Antibody variants against an oxidoreductase-like domain

The target was an oxidoreductase-like domain-containing protein from Betaproteobacteria, or possibly one domain of it. Its site consisted mostly of helical surface, bordered by loops. The binder was an antibody Fv.

Target sequence: MPAVTEPLLADLPAARATFDALQRRARDAGVVLRAPPPEPVGCCGRGCNGCVWEGFYAAATWWRDDALQQLDG

Starting heavy and light chains: VH: EVQLVESGAEVKKPGSSVKVSCKASGGTFIFSVISWVRQAPGQGLEWMGRILVVLDLARYAQKFQGRVTITADESTSTAYMELSSLRSEDTAVYYCARVPLAHRRRGLEYWGQGTTVTVSS VL: QSALTQPASVSGSLGQSVTISCTGTSSNIGGYGGVSWYQQHPGKAPNLMIYDSNRASGVSNRFSGSKSGNTASLTISGLQAEDEADYYCSSMTLNGLRVFGGGTKLTVL

A model of the two together, with the target as the first chain:
Amino acid sequence: MPAVTEPLLADLPAARATFDALQRRARDAGVVLRAPPPEPVGCCGRGCNGCVWEGFYAAATWWRDDALQQLDG
Amino acid sequence: EVQLVESGAEVKKPGSSVKVSCKASGGTFIFSVISWVRQAPGQGLEWMGRILVVLDLARYAQKFQGRVTITADESTSTAYMELSSLRSEDTAVYYCARVPLAHRRRGLEYWGQGTTVTVSS
Amino acid sequence: QSALTQPASVSGSLGQSVTISCTGTSSNIGGYGGVSWYQQHPGKAPNLMIYDSNRASGVSNRFSGSKSGNTASLTISGLQAEDEADYYCSSMTLNGLRVFGGGTKLTVL
Repeated sequence: MPAVTEPLLADLPAARATFDALQRRARDAGVVLRAPPPEPVGCCGRGCNGCVWEGFYAAATWWRDDALQQLDG
Repeated sequence: EVQLVESGAEVKKPGSSVKVSCKASGGTFIFSVISWVRQAPGQGLEWMGRILVVLDLARYAQKFQGRVTITADESTSTAYMELSSLRSEDTAVYYCARVPLAHRRRGLEYWGQGTTVTVSS
Repeated sequence: QSALTQPASVSGSLGQSVTISCTGTSSNIGGYGGVSWYQQHPGKAPNLMIYDSNRASGVSNRFSGSKSGNTASLTISGLQAEDEADYYCSSMTLNGLRVFGGGTKLTVL
């Protein structure tokens, strides 16, 4: 099953749910996952240097894809 | 503007290791995917591996698994590639290249100037 | 043996068009894809030209990329002398890695 077609993570509840679900699955399988990206603090919306939340969601998406590869392979 | 500047040329003996640096400027280093690509004389491009800087998460091509280590230092905006157990076949130009984390399909948009590593007895 | 297959060389006359093929498998081009094309002049670092069907910044509209099934194509129209170079395709794989084609030398006649 190709895992690469999963949708991008684009909101915080989805990212948190994904982190929790895959970390639970990893515990059950005895697999050690890298820590998920930390949530940004104090900077959101307009005025931040670059969109730190865009970076966080991109990192979360990469983390999920890597975790799936570790768990499915 | 993003620029990638690599360390200078190296001459190494078989069996030793080399560590090439790649200093990034002008961009958001933490949100970078840094790849290492080599090219032996007269040969094509060969992808070695990459690191997701923010996650400290490296993956390697099968051919190099066990011999290559890719790391990054956020405080100096510098990525490193270390190749061990060098052989004459490792003589090549070693490039670092960058794609933004958010645009994984963008390809290797920015390239270093290349580092020549010569392995000779 | 490169993971992606390109012809070793292609040639075309000034002003004409050429197409360079890049064939992979369902685990790379035909799967995730993320196909990109690079131009390399002698002694220089590669330069990104095309990613998927998009031109990289500053790249002439004479360059275009397409994909069908497991095969990607780079088309260069209105060939000019400076187009003479080596061209590489690349694709991401299903396991989050990357592969390159063996390269194609373009000669402009």

Nothing here was measured: every structure and every outcome was a computed prediction. Residues are numbered sequentially along each chain, not by an antibody scheme.

At the start, heavy V33, L52, L101 and R104 surrounded target W62. Heavy F31 lay against target V52 and G55, and heavy L55 against target P37 and W63. Salt bridges joined heavy R59 to target D66 and heavy R104 to target D65, while light Y32 rested on target V4. This design was the first baseline, meaning the best design so far, on which each candidate was built.

1. Predicted binding after heavy A102Y + heavy H103R + light M92I was weaker. In CDR-H3, heavy A102 had sat against target E54 and heavy H103 had grazed it, while light M92 had just reached target W62. The candidate could not be placed reliably on the target. Crowding by the larger heavy side chains was one possible cause, but no single swap could be blamed.

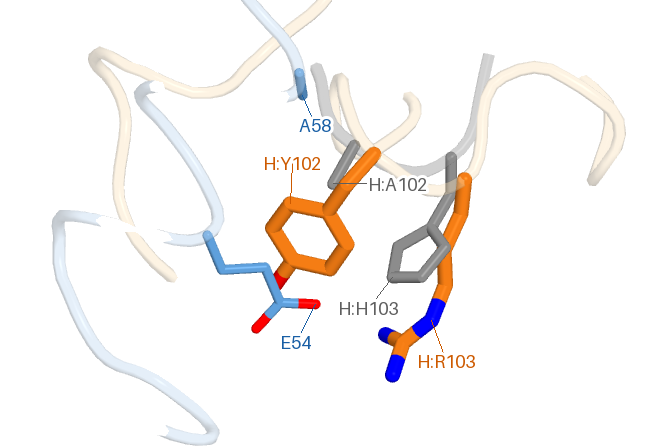
Heavy A102Y + H103R near target E54 and A58, with old side chains gray, new ones orange and target residues blue. The close-ups each come from a single predicted structure, whose polar contacts are dashed; only those that persist from model to model count as bonds in the text.

2. Given heavy L55M + R59K, the binder was expected to bind the target worse. These CDR-H2 positions had supplied the nonpolar contact with target P37 and W63 and the salt bridge to target D66. Methionine is more flexible than leucine, and lysine keeps arginine's charge without its broad hydrogen-bonding group. Either difference may have mattered, but no dependable structure emerged to show which.

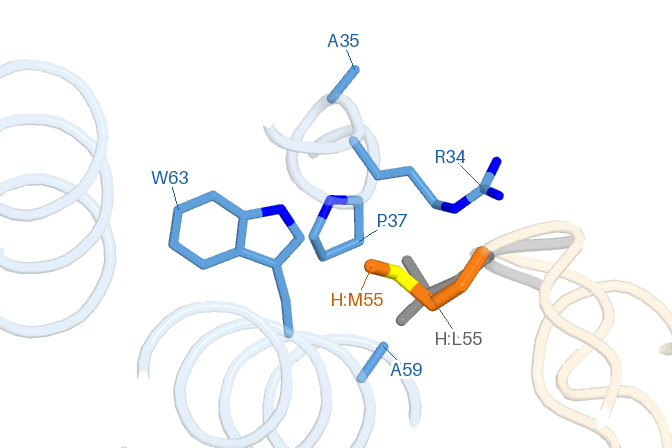
Heavy L55M with target R34, A35, P37, A59 and W63.

3. Introducing heavy T28I + L101D gave an improvement in predicted binding. In CDR-H1, heavy T28 had made no lasting contact, whereas isoleucine reached the nonpolar target V52. Heavy L101 had covered target A58, A59 and W62, with a backbone hydrogen bond to W62; aspartate only brushed target G55 and A58. The binder shifted, bringing heavy F31 onto target F56 and A59 and heavy R50 onto target W62, while heavy A102 left target E54. The gains plausibly outweighed the losses, and both swaps entered the baseline.

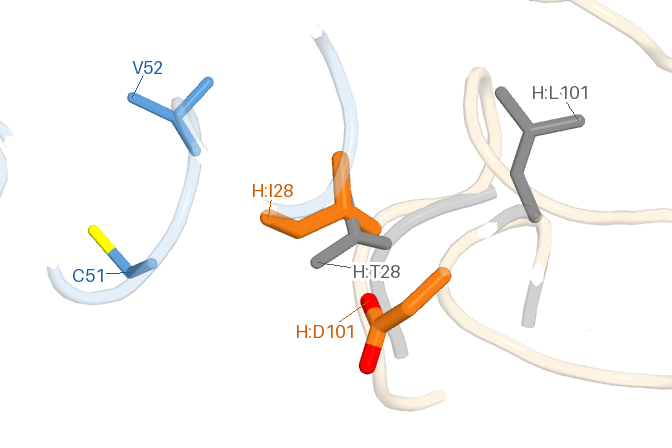
Heavy T28I + L101D with target C51 and V52, the old binder overlaid on the new pose.

4. In terms of modelled binding, heavy D56P + D101I was a step backward from the baseline. Proline kept the backbone hydrogen bond from heavy position 56 to target R34, and isoleucine filled the space against target G55, A58, A59 and W62. The binder moved, and heavy A102 regained target E54. However, heavy R50 left target W62, heavy L52 left target A59, and heavy L55 lost its backbone hydrogen bond to target R34. Those losses all lay in CDR-H2, which proline may have strained, though neither swap was tested alone.

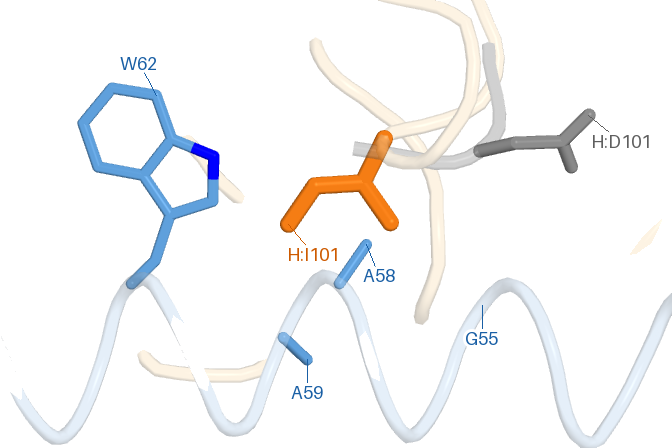
Heavy D101I with target G55, A58, A59 and W62.

5. Computed binding after heavy F31Y was about the same. The ring still lay against target V52, G55 and F56, although it no longer reached A59. This patch apparently tolerated an added hydroxyl without rewarding it, and the baseline kept phenylalanine.

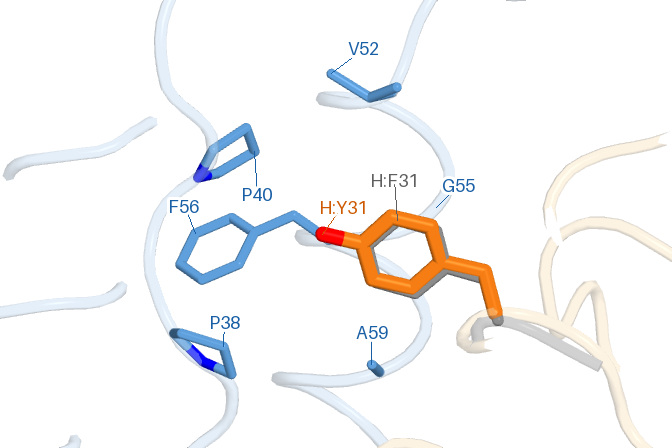
Heavy F31Y with target P38, P40, V52, G55, F56 and A59.

6. With heavy R104S, the binder was predicted to bind about as well as before. Serine gave up this CDR-H3 arginine's contact with target W62 and its salt bridge to target D65. As the binder shifted, light Y32 and M92 also lost contact, but heavy L57 and A102 met target W62 and heavy H103 met target T61. The rearrangement may have compensated. Arginine stayed in the baseline.

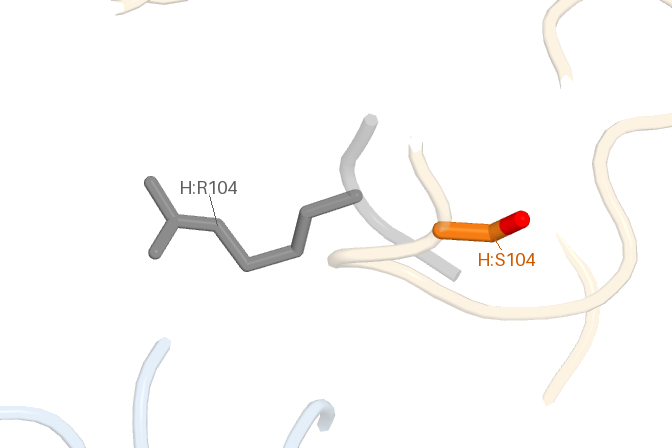
Heavy R104S, the old binder overlaid on the new pose, with no target residue near enough to draw.

7. Introducing heavy F31Y + R104A brought a decline in predicted binding. Tyrosine kept the phenylalanine's contacts and added a hydrogen bond to the backbone of target P38. Alanine lost the arginine's hold on target W62 and D65, and light M92 also left W62. Since heavy F31Y alone had been neutral, alanine was the likelier cause, perhaps because it came without the new contacts seen with serine.

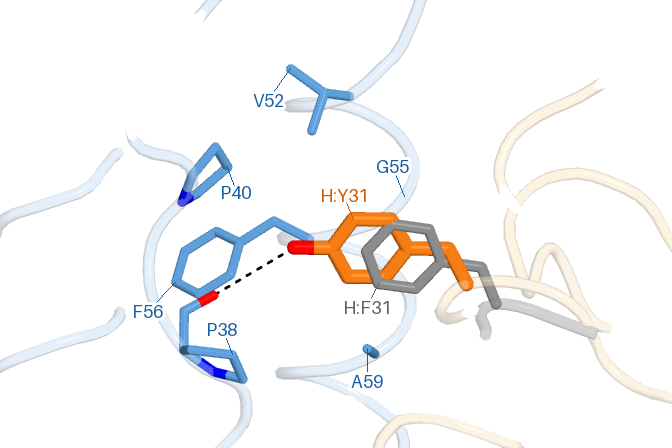
Heavy F31Y beside target P38, P40, V52, G55, F56 and A59.

8. For computed binding, heavy R104L was a step down from the baseline. Leucine still touched target W62 and reached target M1, but it could not pair with the carboxylate of target D65, and light M92 again left W62. Nonpolar bulk seemed a poor substitute for the salt bridge.

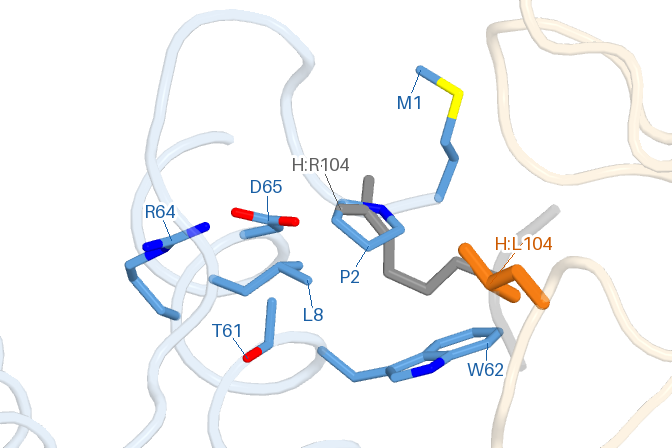
Heavy R104L with target M1, P2, L8, T61, W62, R64 and D65.

9. Predicted binding after heavy F31T was far weaker. Phenylalanine had spanned target V52, G55, F56 and A59; with threonine, no trustworthy complex was obtained. Glycine and alanine leave a shallow hollow on a helix that a flat ring can cover, and a short, polar side chain probably could not do so.

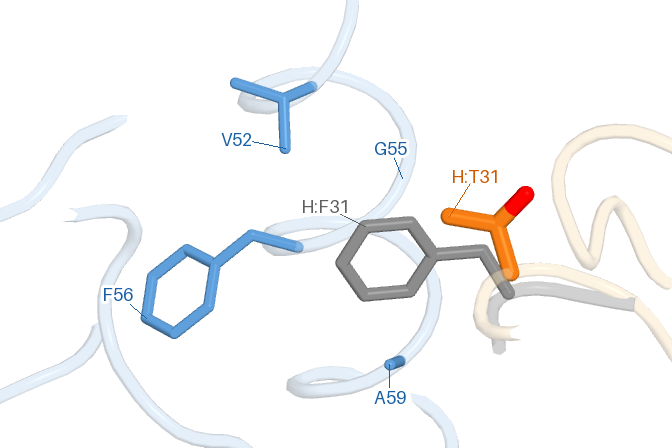
Heavy F31T overlaid on the earlier design's pose, with target V52, G55, F56 and A59.

10. Given heavy F31Q + light Y32V, the binder was expected to bind much worse. The swaps removed the heavy ring over target V52, G55, F56 and A59 and the CDR-L1 ring against target V4, and the binder's placement became uncertain. Polar glutamine probably suited that helical patch poorly, although the light swap's share could not be separated.

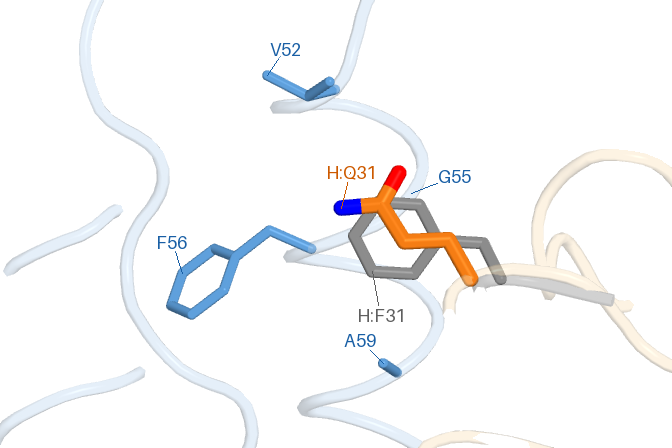
Heavy F31Q with target V52, G55, F56 and A59.

11. Introducing heavy V33I + R104S produced a decline in modelled binding. Isoleucine kept the valine's contact with target W62, while serine lost target W62 and D65 and only skimmed M1. The binder shifted, with heavy L57 gaining target W62 and light M92 losing it. Heavy R104S alone had been neutral, so extra bulk at heavy 33 may have fitted badly beside the tryptophan, at least in this pairing.

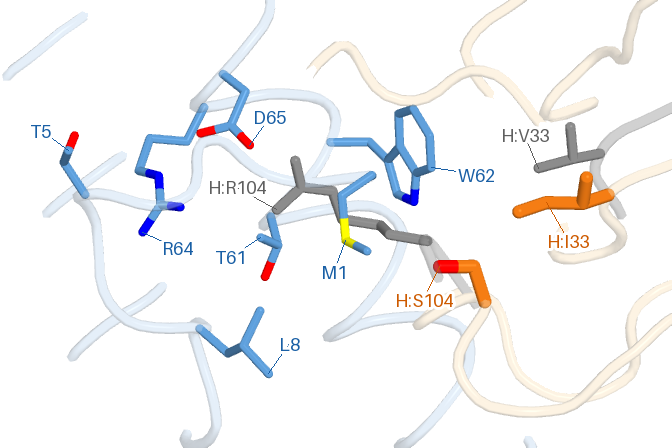
Heavy V33I + R104S with target M1, T5, L8, T61, W62, R64 and D65.

12. In terms of predicted binding, heavy F31M + L55Y was a long step backward. Heavy L55 had nestled among target R34, P37, W62 and W63, with a backbone hydrogen bond to R34, and tyrosine may have been too large there. Methionine at heavy 31 was nonpolar but offered no ring to the patch around target G55. Without a reliable structure, both explanations remained tentative.

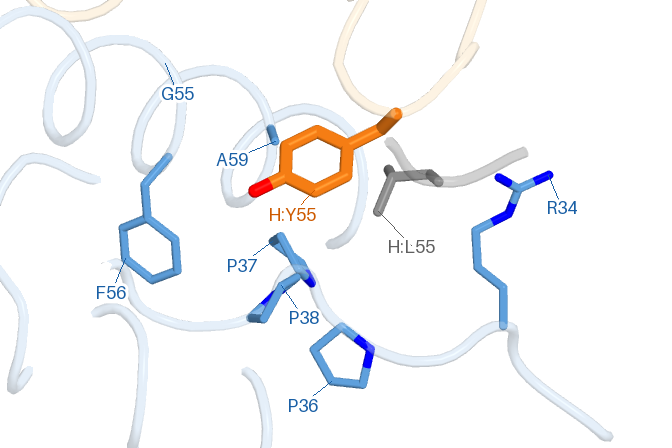
Heavy L55Y with target R34, P36, P37, P38, G55, F56 and A59.

13. Computed binding after heavy F31Y + D101L was stronger. Tyrosine held target V52, G55 and F56 but not A59. Where aspartate had hardly engaged, leucine lay against target A59 and W62 and restored the backbone hydrogen bond to W62. Heavy A102 moved from target A58 to E54, while heavy R50 left target W62 and heavy L52 left target A59. Because heavy F31Y alone had been neutral, leucine probably drove the gain by matching a nonpolar surface. Both swaps were carried forward, returning heavy 101 to its starting residue.

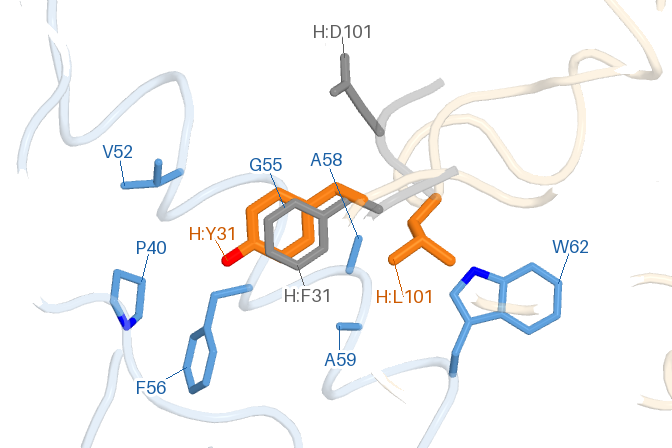
Heavy F31Y + D101L with target P40, V52, G55, F56, A58, A59 and W62.

14. With heavy L52V, the binder was predicted to bind the target better. The shorter CDR-H2 side chain still touched target W62, and heavy Y31 now reached target A59. Valine may have let the neighboring loops settle more snugly on the helix, though the contacts explained little beyond that. The swap joined the baseline.

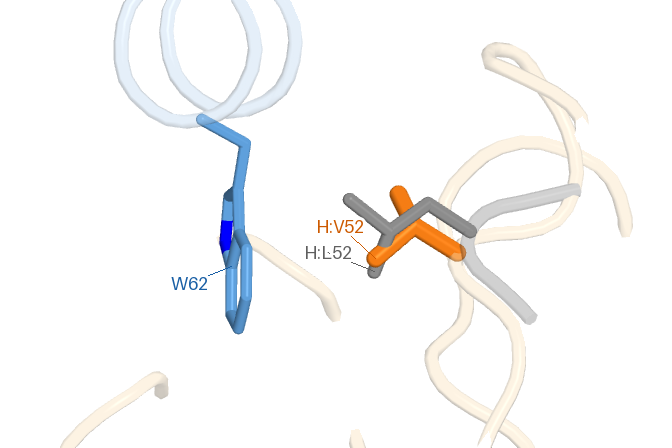
Heavy L52V with target W62.

15. Introducing heavy V33T + heavy A102S + light G96K yielded an improvement in predicted binding. Threonine, similar in size to valine, stayed against target W62, and heavy R50 returned to that ring. Serine kept the alanine's contact with target E54 and added a hydrogen bond to it. In CDR-L3, glycine had only grazed target M1, whereas lysine formed a salt bridge with target E6. Partnering these acidic residues plausibly helped, but no swap was isolated. All three were kept.

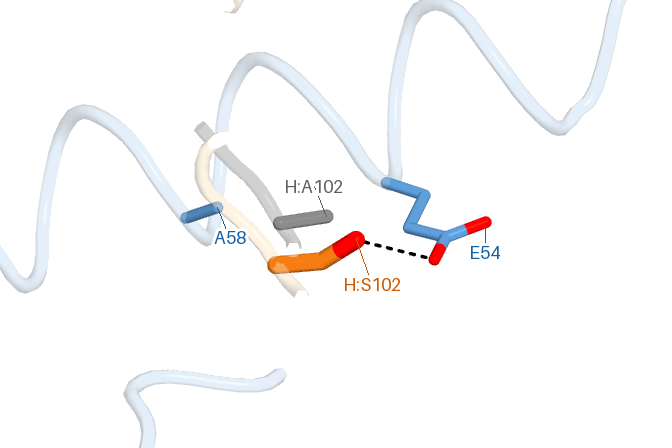
Heavy A102S with target E54 and A58.

Candidate 15 was the best overall, with a confidently modelled interface and predicted binding far better than the start. It differed from the start by heavy T28I + F31Y + V33T + L52V + A102S and light G96K.

Final sequences: VH: EVQLVESGAEVKKPGSSVKVSCKASGGIFIYSTISWVRQAPGQGLEWMGRIVVVLDLARYAQKFQGRVTITADESTSTAYMELSSLRSEDTAVYYCARVPLSHRRRGLEYWGQGTTVTVSS VL: QSALTQPASVSGSLGQSVTISCTGTSSNIGGYGGVSWYQQHPGKAPNLMIYDSNRASGVSNRFSGSKSGNTASLTISGLQAEDEADYYCSSMTLNKLRVFGGGTKLTVL

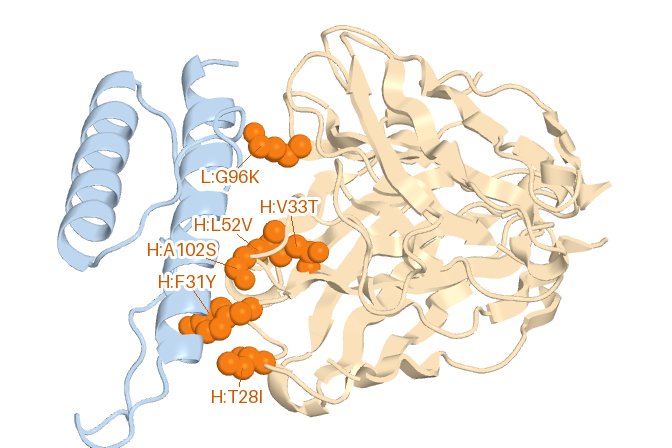
The whole final complex, target pale blue and binder pale orange, with side chains that differ from the start as orange spheres.

The predictions favored a largely nonpolar heavy-chain core. An aromatic ring at heavy 31, either phenylalanine or tyrosine, covered target V52, G55, F56 and A59, with isoleucine at heavy 28 alongside. Target W62 was best served by compact side chains at heavy 33 and 52 and leucine at heavy 101, while leucine at heavy 55 extended the contact to target P37 and W63.

Around that core, they favored partners for the target's acids: heavy R59 for D66, heavy S102 for E54, heavy R104 for D65 and E6, and light K96 for E6. The clearest thing to avoid was losing the ring at heavy 31. Leucine and probably alanine at heavy 104 were also unfavorable, although serine alone was tolerated. Larger residues at heavy 33, 55 and 102 and proline at heavy 56 deserved caution, but were seen only in combination with other swaps.